# A helical minibinder against a Carnobacteriaceae HTH Crp transcription regulator

The starting design is an 88-residue minibinder that lays its second and third helices against a largely helical surface of the target, an HTH Crp transcription regulator from Carnobacteriaceae. The structures and binding effects described here all come from computation, not from experiment.

Target sequence: MSKSIQLFDGMTDEQVQTILSKLPSRKYKKNHMLIFEDDPIEKIYIIKSGMLKVYRMYEGKELILGFVKKHEVLGEIELFSDGNALSSVEVIEDGEIYYLSQADFTTLLYENKALLKNIFRIYNQRFKALNRQIQNLTFHSVHTRVCRTLLDFIENSETSTDLIIQHTNQSTIASIIGATRESVSKTFKDLQDEKIIALESKKIRILNLSKLEAYANI

Starting binder: MSAFSKQLYRIAEAILGDEDVALMVVAIFEIIEEILKKFKQFRKTIKDPELREALRELIEELEEELKKQLEKFIKAYEKRLRRRRRRR

Structure prediction before any mutation:
């Protein structure tokens, strides 16, 4: 998990605070649609707090491509191309975002060549994640894909040692892995019966990390 | 859905035997291709030779990774085709 804003990596704390102090920000609520697929993008969004899901609709089905959280950015590549959004973005946890205009971003880019390298790094990571998703869909069963997805949620947690997953449910996992809710539910039941996971009110607790990793083929 | 995407969908469905998974694979390939197109458009707006070359290298790296994924996909199709022949 990044401790600082990825876009500004390599800048001093003073430089970053100077930039952020000039940016407008807005609070947003769960279920707010920040971006609709194909809508014009006129600014870059920098996540101060909260969590958002990134997805596309295909044949009436939700296909989740990933999540965006504190210190991450959206809209940076669309802004300098045709400007149309690649995906829809929905708030899933209340938070606040900074808005960075095209003019301000262009000025920063000319003043700081490191900014372009940071964009490269961000998209290299995103591309690798998309390739991993293709590999999972191509080579792994629903059971394995569920296990790998649970591990991904743990790895991306701010406190990976907690072994507690929040901000997801079986329907969300189905949308990530291209499976029915029913087959995901069956896998969850199997994992519970084997005491690998426990379902609690608003969270999933990992009871046996070693077995989960073995089932994920890690 | 483009002619290429329709062809990819038919191959994905044949390999995976699952319409929803096939749609998801196609959607992800389309996103990757759209990202590449946007980087190419972005590169055209950059005047600085060093930045333009850095963008060219990134685009080439992403294209090579896409090529590798497509090769793995095709190999999986060939393996599935051999299994179908054995079942007959």
């Amino acid at each position: 998990m990044s401790k600082s804003i990825q876009l500004f990596d390599g800048m001093t704390d003073e430089q970053v605070q100077t930039i952020l102090s000039k940016l407008p920000s807005r609070k947003y609520k769960k279920n707010h649609m920040l971006i609709f697929e194909d809508d014009p993008i006129e600014k870059i969004y920098i996540i101060k707090s909260g969590m958002l899901k990134v997805y596309r609709m295909y044949e009436g089905k939700e296909l989740i491509l990933g999540f965006v959280k504190k210190h991450e950015v959206l809209g940076e590549i669309e802004l300098f191309s045709d400007g149309n959004a690649l995906s829809s973005v929905e708030v899933i946890e209340d938070g606040e975002i900074y808005y960075l205009s095209q003019a301000d971003f262009t000025t920063l880019l000319y003043e700081n060549k490191a900014l372009l390298k940071n964009i490269f790094r961000i998209y290299n990571q995103r591309f690798k994640a998309l390739n991993r998703q293709i590999q999972n869909l191509t080579f792994h069963s629903v059971h394995t894909r569920v296990c790998r997805t649970l591990l991904d949620f743990i790895e991306n947690s701010e406190t990976s040692t907690d072994l507690i997953i929040q901000h997801t449910n079986q329907s969300t996992i189905a949308s990530i892995i291209g499976a029915t809710r029913e087959s995901v539910s069956k896998t969850f039941k199997d994992l519970q019966d084997e005491k690998i996971i426990a379902l609690e009110s608003k969270k999933i607790r990992i009871l046996n990390l070693s077995k989960l990793e073995a089932y994920a083929n890690i | 859905m483009s002619a290429f995407s329709k062809q990819l969908y038919r191959i994905a469905e044949a390999i995976l035997g699952d319409e929803d998974v096939a749609l998801m694979v196609v959607a992800i390939f389309e996103i990757i291709e759209e990202i590449l197109k946007k980087f190419k458009q972005f590169r055209k707006t950059i005047k600085d030779p060093e930045l333009r070359e850095a963008l060219r290298e990134l685009i080439e790296e992403l294209e090579e990774e896409l090529k590798k994924q497509l090769e793995k996909f095709i190999k999986a199709y060939e393996k599935r085709l051999r299994r179908r022949r054995r079942r007959r």

Binder helix 2 runs from the target's Tyr58 and Leu137, past Leu130 and Phe127, to Phe80 and Leu116. Helix 3 returns alongside it, passing the target's Lys113, Phe120 and Thr138. Each round edits the running best, initially this design, and is compared with it.

## Along helix 2

Round 1: what does I28V + A76G do?

Prediction: binding is weaker, so both edits are dropped. The binder's Val28 meets the same target residues as isoleucine did, Leu130, Gln133 and Ile134, while position 76 only grazes the target's Phe139 either way. The contacts explain little, though valine fills less space and glycine tends to loosen a helix.

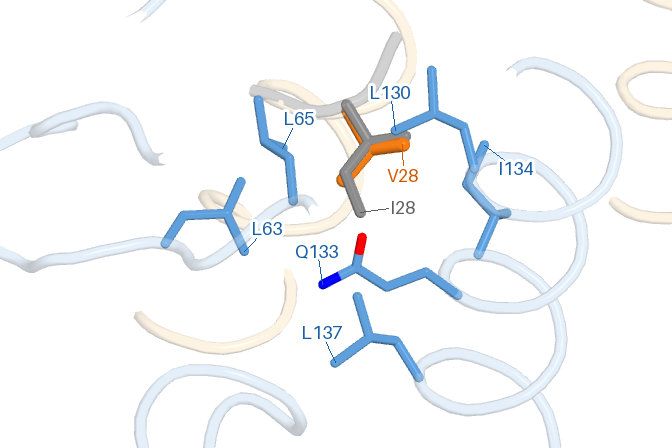
I28V beside the target's Leu130, Gln133 and Ile134, with the old side chain gray, the new one orange and target residues blue. Dashes in these pictures mark polar contacts in a single prediction; a bond that most other predictions lack is treated as absent in the text.

Round 2: how does L16E + K38L + E50I + K72E fare?

Prediction: the modelled interface deteriorates, and the running best stands. Binder Leu38 gives up lysine's hydrogen bonds and its salt bridge to the target's Asp82. Glu16 leaves the target's Thr138, and Ile50 cannot pair with its Lys113. These losses may outweigh Glu72's new contacts with the target's Gln135 and Phe139.

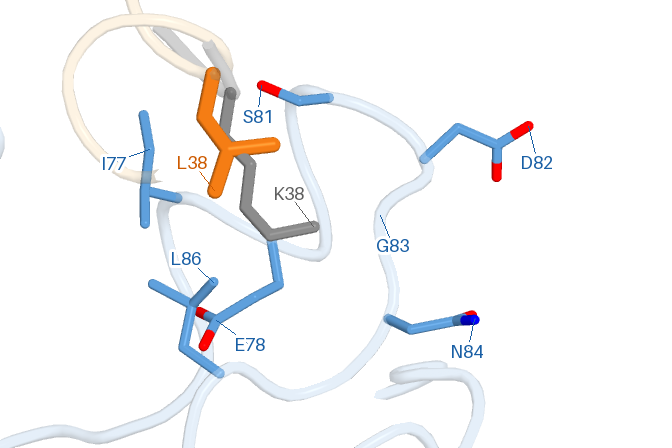
K38L near the target's Ile77, Ser81, Asp82 and Leu86.

Round 3: what follows from I32Q + L36I + K38A + L55A?

Prediction: the set is computed to be favorable and becomes the running best. In helix 2, Gln32 keeps its packing on the target's Phe127 and Leu130 and adds hydrogen bonds to Asn131 and the Phe127 backbone. Binder Ile36 newly reaches that same ring. The alanines touch less, Ala38 keeping only the target's Ile77 and Ala55 only Phe120. A better fit around Phe127 is a plausible cause, but no edit is isolated.

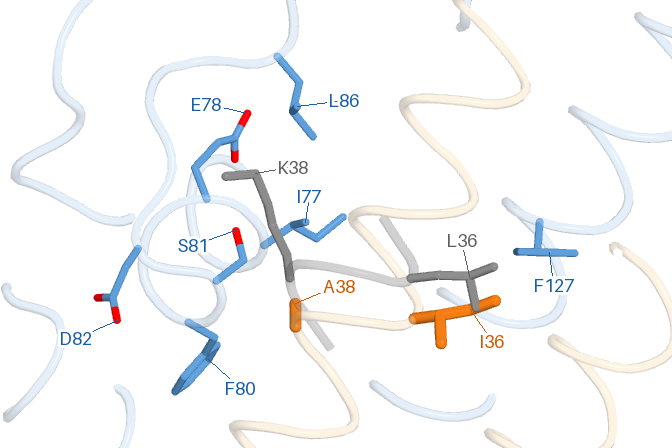
K38A and L36I with the target's Ile77, Ser81, Asp82 and Phe127.

Round 4: does D20T + A55M change anything?

Prediction: binding is about the same, and neither edit is kept. Binder Thr20 loses the salt bridge to the target's Lys61 but touches Gly178, while Met55 in helix 3 reaches the target's Leu116 as well as Phe120. Either the effects cancel or both positions are tolerant.

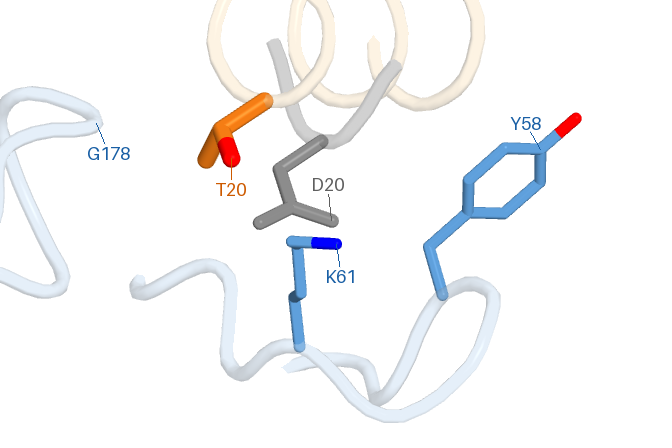
D20T beside the target's Tyr58, Lys61 and Gly178.

## Around the target's Phe127 and Leu130

Round 5: what comes of Q32E + K72L?

Prediction: the pair boosts binding and is carried forward. Binder Glu32 still lies on the target's Phe127 and Leu130, though without glutamine's hydrogen bonds, which suggests those are dispensable. Leu72 only brushes the target's Gln135 and Phe139. Elsewhere, binder Phe39 gains the target's Phe80 and Glu65 gains Phe127, so the benefit may be indirect.

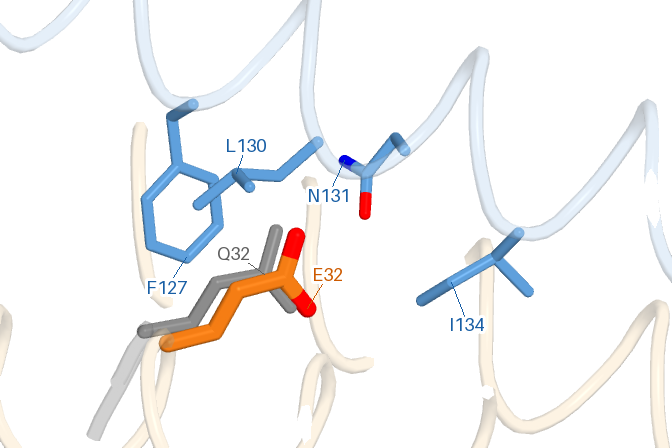
Q32E with the target's Phe127, Leu130 and Asn131.

Round 6: where does E32P + F42L lead?

Prediction: the complex is greatly destabilized, and the pair is discarded. Binder Pro32 keeps glutamate's partners, and Leu42 retains the target's Phe80, Leu116 and Phe120 while adding Ile119. Lost contacts at these sites therefore offer no explanation. Proline is the likelier culprit, since it lacks the backbone NH needed in the middle of a helix.

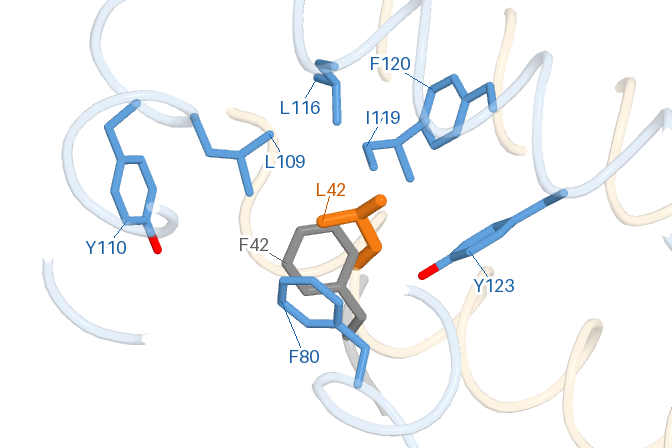
F42L among the target's Phe80, Leu116, Ile119 and Phe120.

Round 7: what is the effect of I28Y + F39W + E61Q + L66V?

Prediction: binding is much weaker, so the running best is unchanged. Binder Tyr28 extends to the target's Leu65 and Leu137 and hydrogen-bonds to Gln133. Trp39 exchanges the target's Ile77 and Phe80 for Ile119, Gln61 loses its hydrogen bond to Asn124, and Val66 stays on Phe127. The larger rings may crowd the interface, although the blame cannot be assigned.

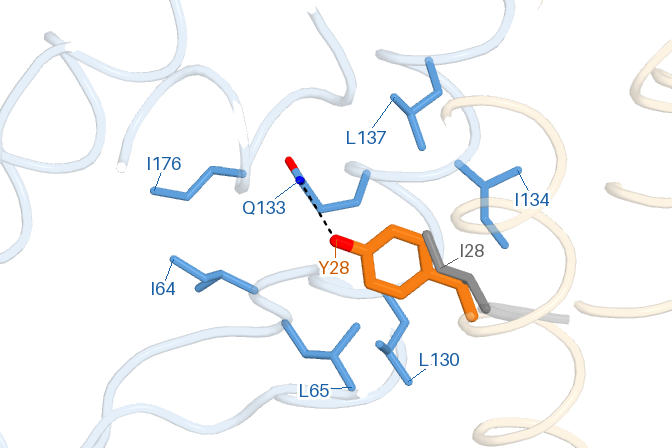
I28Y with the target's Leu65, Leu130, Gln133, Ile134 and Leu137.

## The two ends of the interface

Round 8: how does the complex respond to L51K + F73L?

Prediction: the modelled interface deteriorates sharply, and both edits are set aside. Binder Leu51 had rested against the target's Lys113, Leu116 and Lys117, whereas Lys51 scarcely reaches Leu116. The salt bridge from binder Asp48 to Lys113 also goes, and Leu73 hardly meets the target's Thr138. A positive charge probably sits poorly beside the target's lysines.

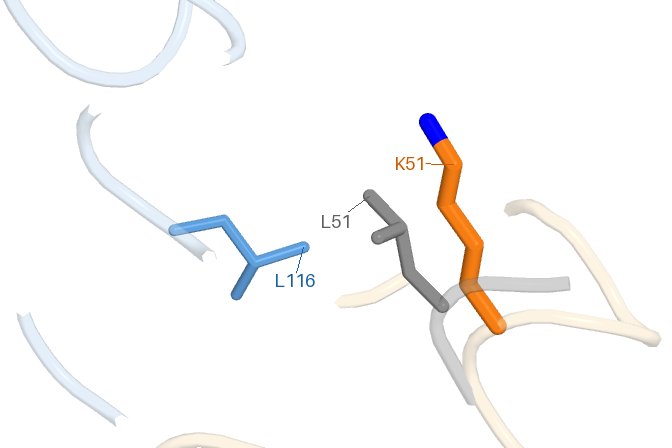
L51K near the target's Leu116, with the old binder superimposed on the new pose.

Round 9: what about E19M + D20E?

Prediction: binding is essentially unchanged, and the pair is not adopted. Binder Met19 removes a like-charge approach to the target's Glu59 but finds no lasting partner. Glu20 preserves the salt bridge to the target's Lys61. This edge appears forgiving.

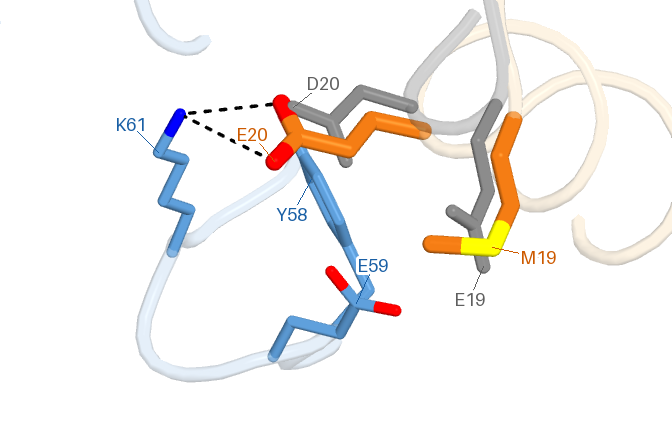
D20E and E19M beside the target's Tyr58, Glu59 and Lys61.

Round 10: what happens with L51R + E61R?

Prediction: the pair diminishes binding and is left behind. Binder Arg51 lies against the target's Lys113 and Leu116 and hydrogen-bonds to the Leu109 backbone, yet Asp48 again loses its salt bridge. Arg61 gives up the hydrogen bond to the target's Asn124. Both edits add positive charge near a lysine-bearing target helix, so repulsion is a reasonable inference.

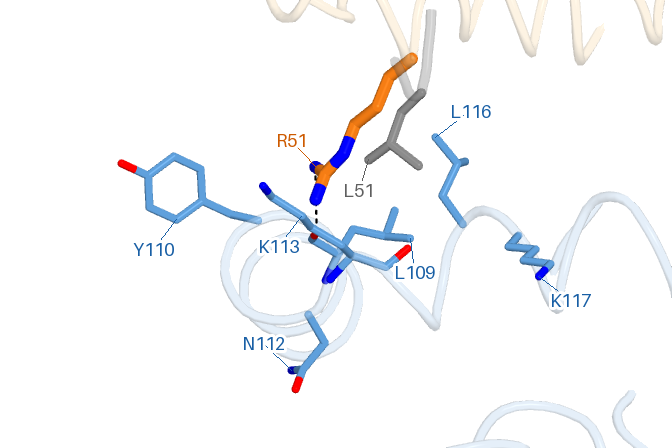
L51R with the target's Leu109, Lys113, Leu116 and Lys117.

## The target's Phe120, Tyr123 and Phe127

Round 11: how does E32D + A54Q turn out?

Prediction: it is computed to be unfavorable, and the running best holds. Binder Asp32 keeps the target's Phe127 but loses Leu130. Gln54 leaves the target's Phe120, where alanine had sat, and just skims Lys117. Aspartate has glutamate's charge, so its shorter reach and poorer fit to a helix may be what matter.

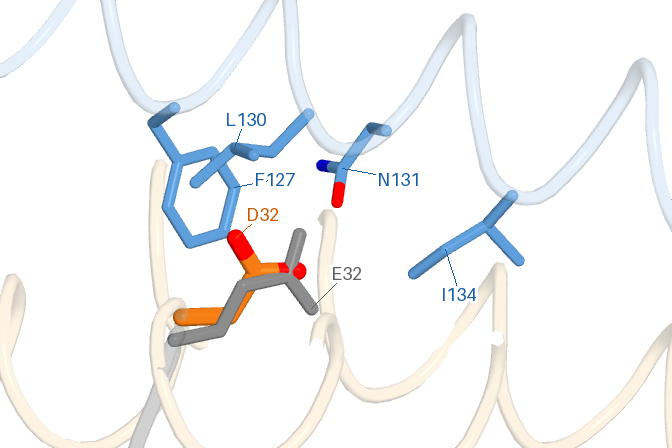
E32D beside the target's Phe127, Leu130 and Asn131.

Round 12: what does F39I + L72F bring?

Prediction: binding is stronger, making this the new running best. Binder Ile39 holds the target's Phe120 and Tyr123 while releasing Ile77 and Phe80. At the far end, Phe72 settles on the target's Thr138 and Phe139, where leucine had made only glancing contact. The ring may supply useful packing, and the smaller residue 39 may give its neighbours room.

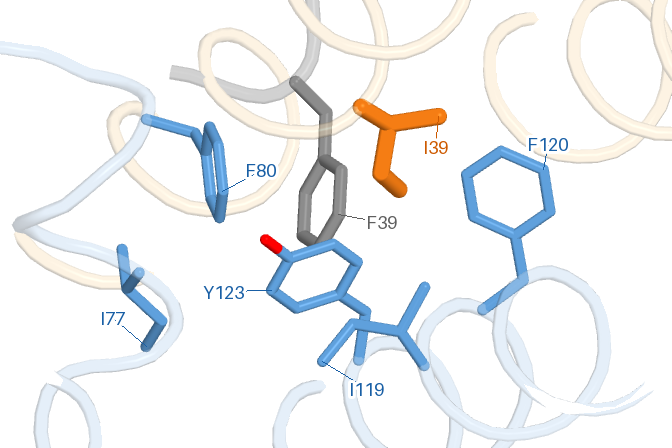
F39I with the target's Ile77, Phe80, Phe120 and Tyr123.

Round 13: what is the result of I35T + E65L?

Prediction: the pair strongly destabilizes the complex and is dropped. Binder Ile35 had nestled among the target's Ile77, Tyr123, Arg126 and Phe127, and the smaller, polar Thr35 keeps only Phe127. Leu65 packs against the target's Phe127 and Lys128 but forfeits glutamate's salt bridge to Lys128 and hydrogen bond to Asn131. Either loss could contribute.

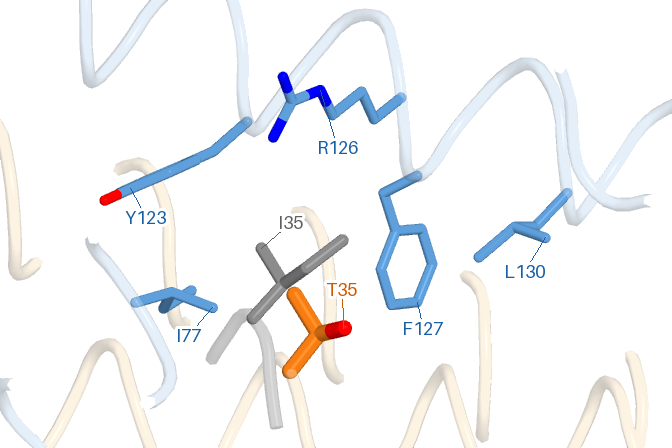
I35T among the target's Ile77, Tyr123, Arg126 and Phe127.

Round 14: where does K37E + E65M leave the design?

Prediction: binding stays about level, and the edits are not retained. Binder Glu37 loses lysine's contact with the target's Ser81 and salt bridge to Asp82. Met65 replaces glutamate's polar links with packing along the target's Phe127, Lys128 and Asn131. Since those links can go at little cost, Thr35 becomes the stronger suspect in round 13, although leucine and methionine need not behave alike.

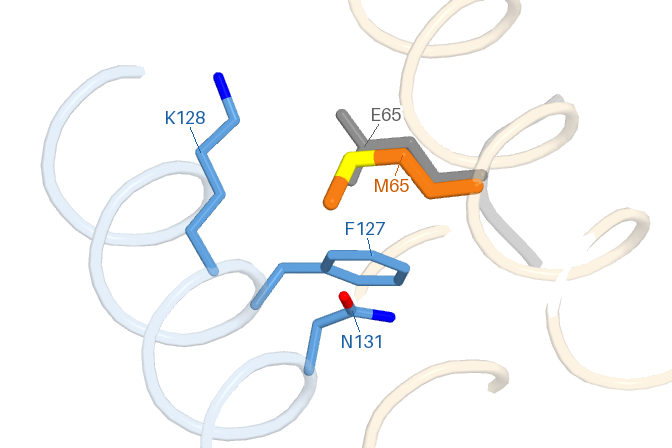
E65M against the target's Phe127, Lys128 and Asn131.

## From the target's Leu116 to Phe139

Round 15: what does L16T + I28R + K37E + F42L yield?

Prediction: the modelled interface is about as good as before, and the running best stays. Binder Thr16 remains on the target's Thr138, and Glu37 loses the bridge to Asp82. Arg28 keeps isoleucine's partners, adds the target's Leu65 and Leu137, and hydrogen-bonds to Gln133 and the Leu65 backbone. Leu42 loses the target's Phe105, Leu109, Ile119 and Tyr123. Gains may offset losses, but leucine's acceptance here points further toward proline in round 6.

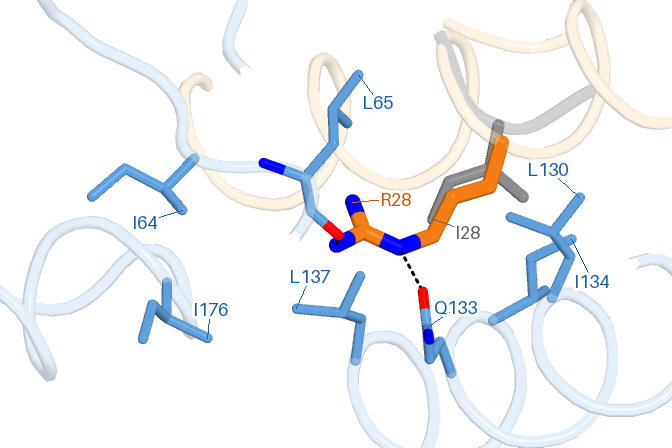
I28R with the target's Leu65, Leu130, Gln133 and Leu137.

Round 16: how does M24V + I28V + F29Q + L58H compare?

Prediction: binding is greatly diminished, and nothing is carried forward. Binder Val24 no longer reaches the target's Ile176, though Val28 keeps its partners. Gln29 all but leaves the target's Ile134, and His58 loses Phe120. Each edit shrinks a hydrophobic side chain or makes it polar, so the cost may be cumulative.

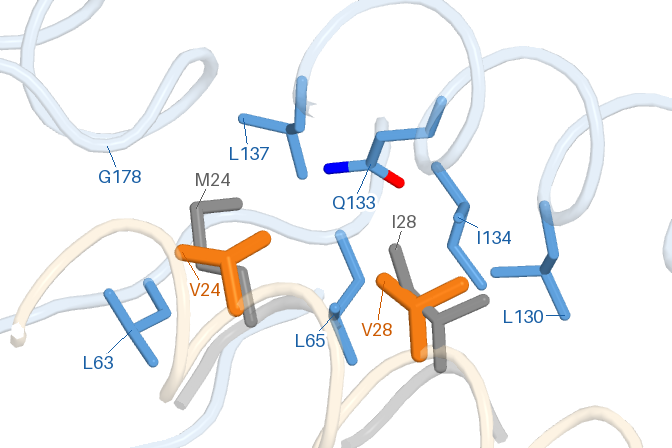
M24V and I28V near the target's Leu63, Leu130, Ile134 and Leu137.

Round 17: what follows from F72L + K79E?

Prediction: the pair is computed to be unfavorable and is not kept. Binder Leu72 loses the target's Thr138 and only grazes Phe139. Position 79 has no stable target contact with either residue, so the missing ring is the likelier cause, though the charge reversal could act at a distance.

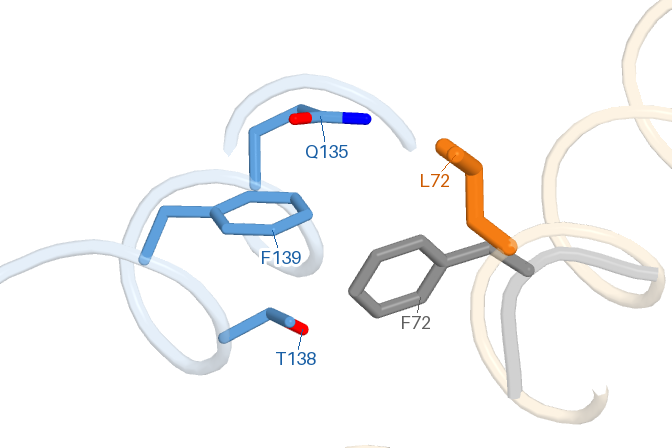
F72L beside the target's Gln135, Thr138 and Phe139.

Round 18: what does I39F + L58N do?

Prediction: binding is weaker, and the running best remains. Binder Phe39 meets the target's Phe120 and Tyr123 just as isoleucine did, but neighbouring Phe42 loses Phe120. Asn58 keeps the target's Phe120 and loses Asn124. Crowding at 39 and a polar group against an aromatic ring are both possible causes.

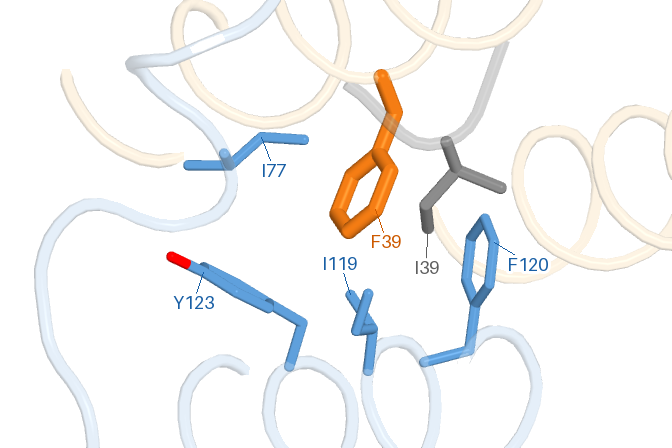
I39F with the target's Ile119, Phe120 and Tyr123.

## What the target wants

The best design overall comes from round 12, and its predicted binding is much stronger than the starting design's, with a confidently modelled interface. It carries I32E + L36I + K38A + F39I + L55A + K72F.

Final binder: MSAFSKQLYRIAEAILGDEDVALMVVAIFEIEEEIIKAIKQFRKTIKDPELREAARELIEELEEELKKQLEFFIKAYEKRLRRRRRRR

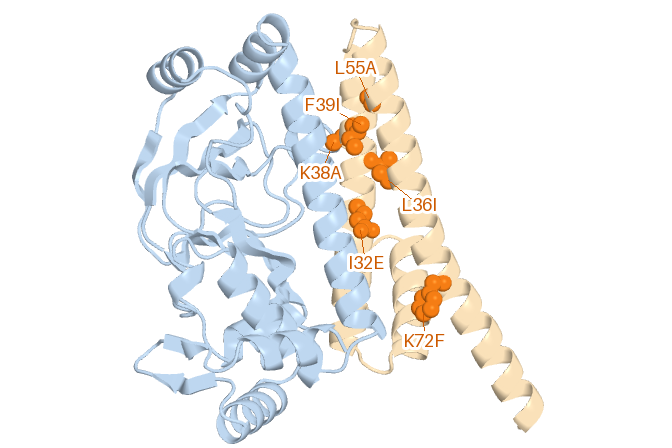
The whole final complex, with the target pale blue, the binder pale orange and the side chains that differ from the start as orange spheres.

The predictions favor a long hydrophobic stripe on helix 2. Binder Met24, Ile28 and Phe29 cover the target's Leu130, Ile134 and Leu137, while Ile35 and Ile36 meet Phe127. A small Ala38 and a medium-sized Ile39 lie by the target's Tyr123, and Phe42 fills the patch around Phe80, Leu116 and Phe120. Position 32 does best in these designs with glutamate, long enough to reach the target's Leu130.

On helix 3, the predictions favor leucine at 51 and 58, against the target's Leu116 and Phe120 respectively, and an aromatic ring at 72 against Thr138 and Phe139. Acidic binder residues at 48 and 61 complement the target's Lys113 and Lys128. There appears to be more freedom at binder positions 19, 20, 37 and 55, and Arg28, Leu42 and Met65 are each tolerated in one combination.

The predictions disfavor proline inside helix 2, positive charge at 51, tryptophan at 39, and smaller or polar replacements at 24, 29, 35 and 58. Because every round combines edits, these preferences are inferences about individual positions, and whether any of the designs really binds is unknown.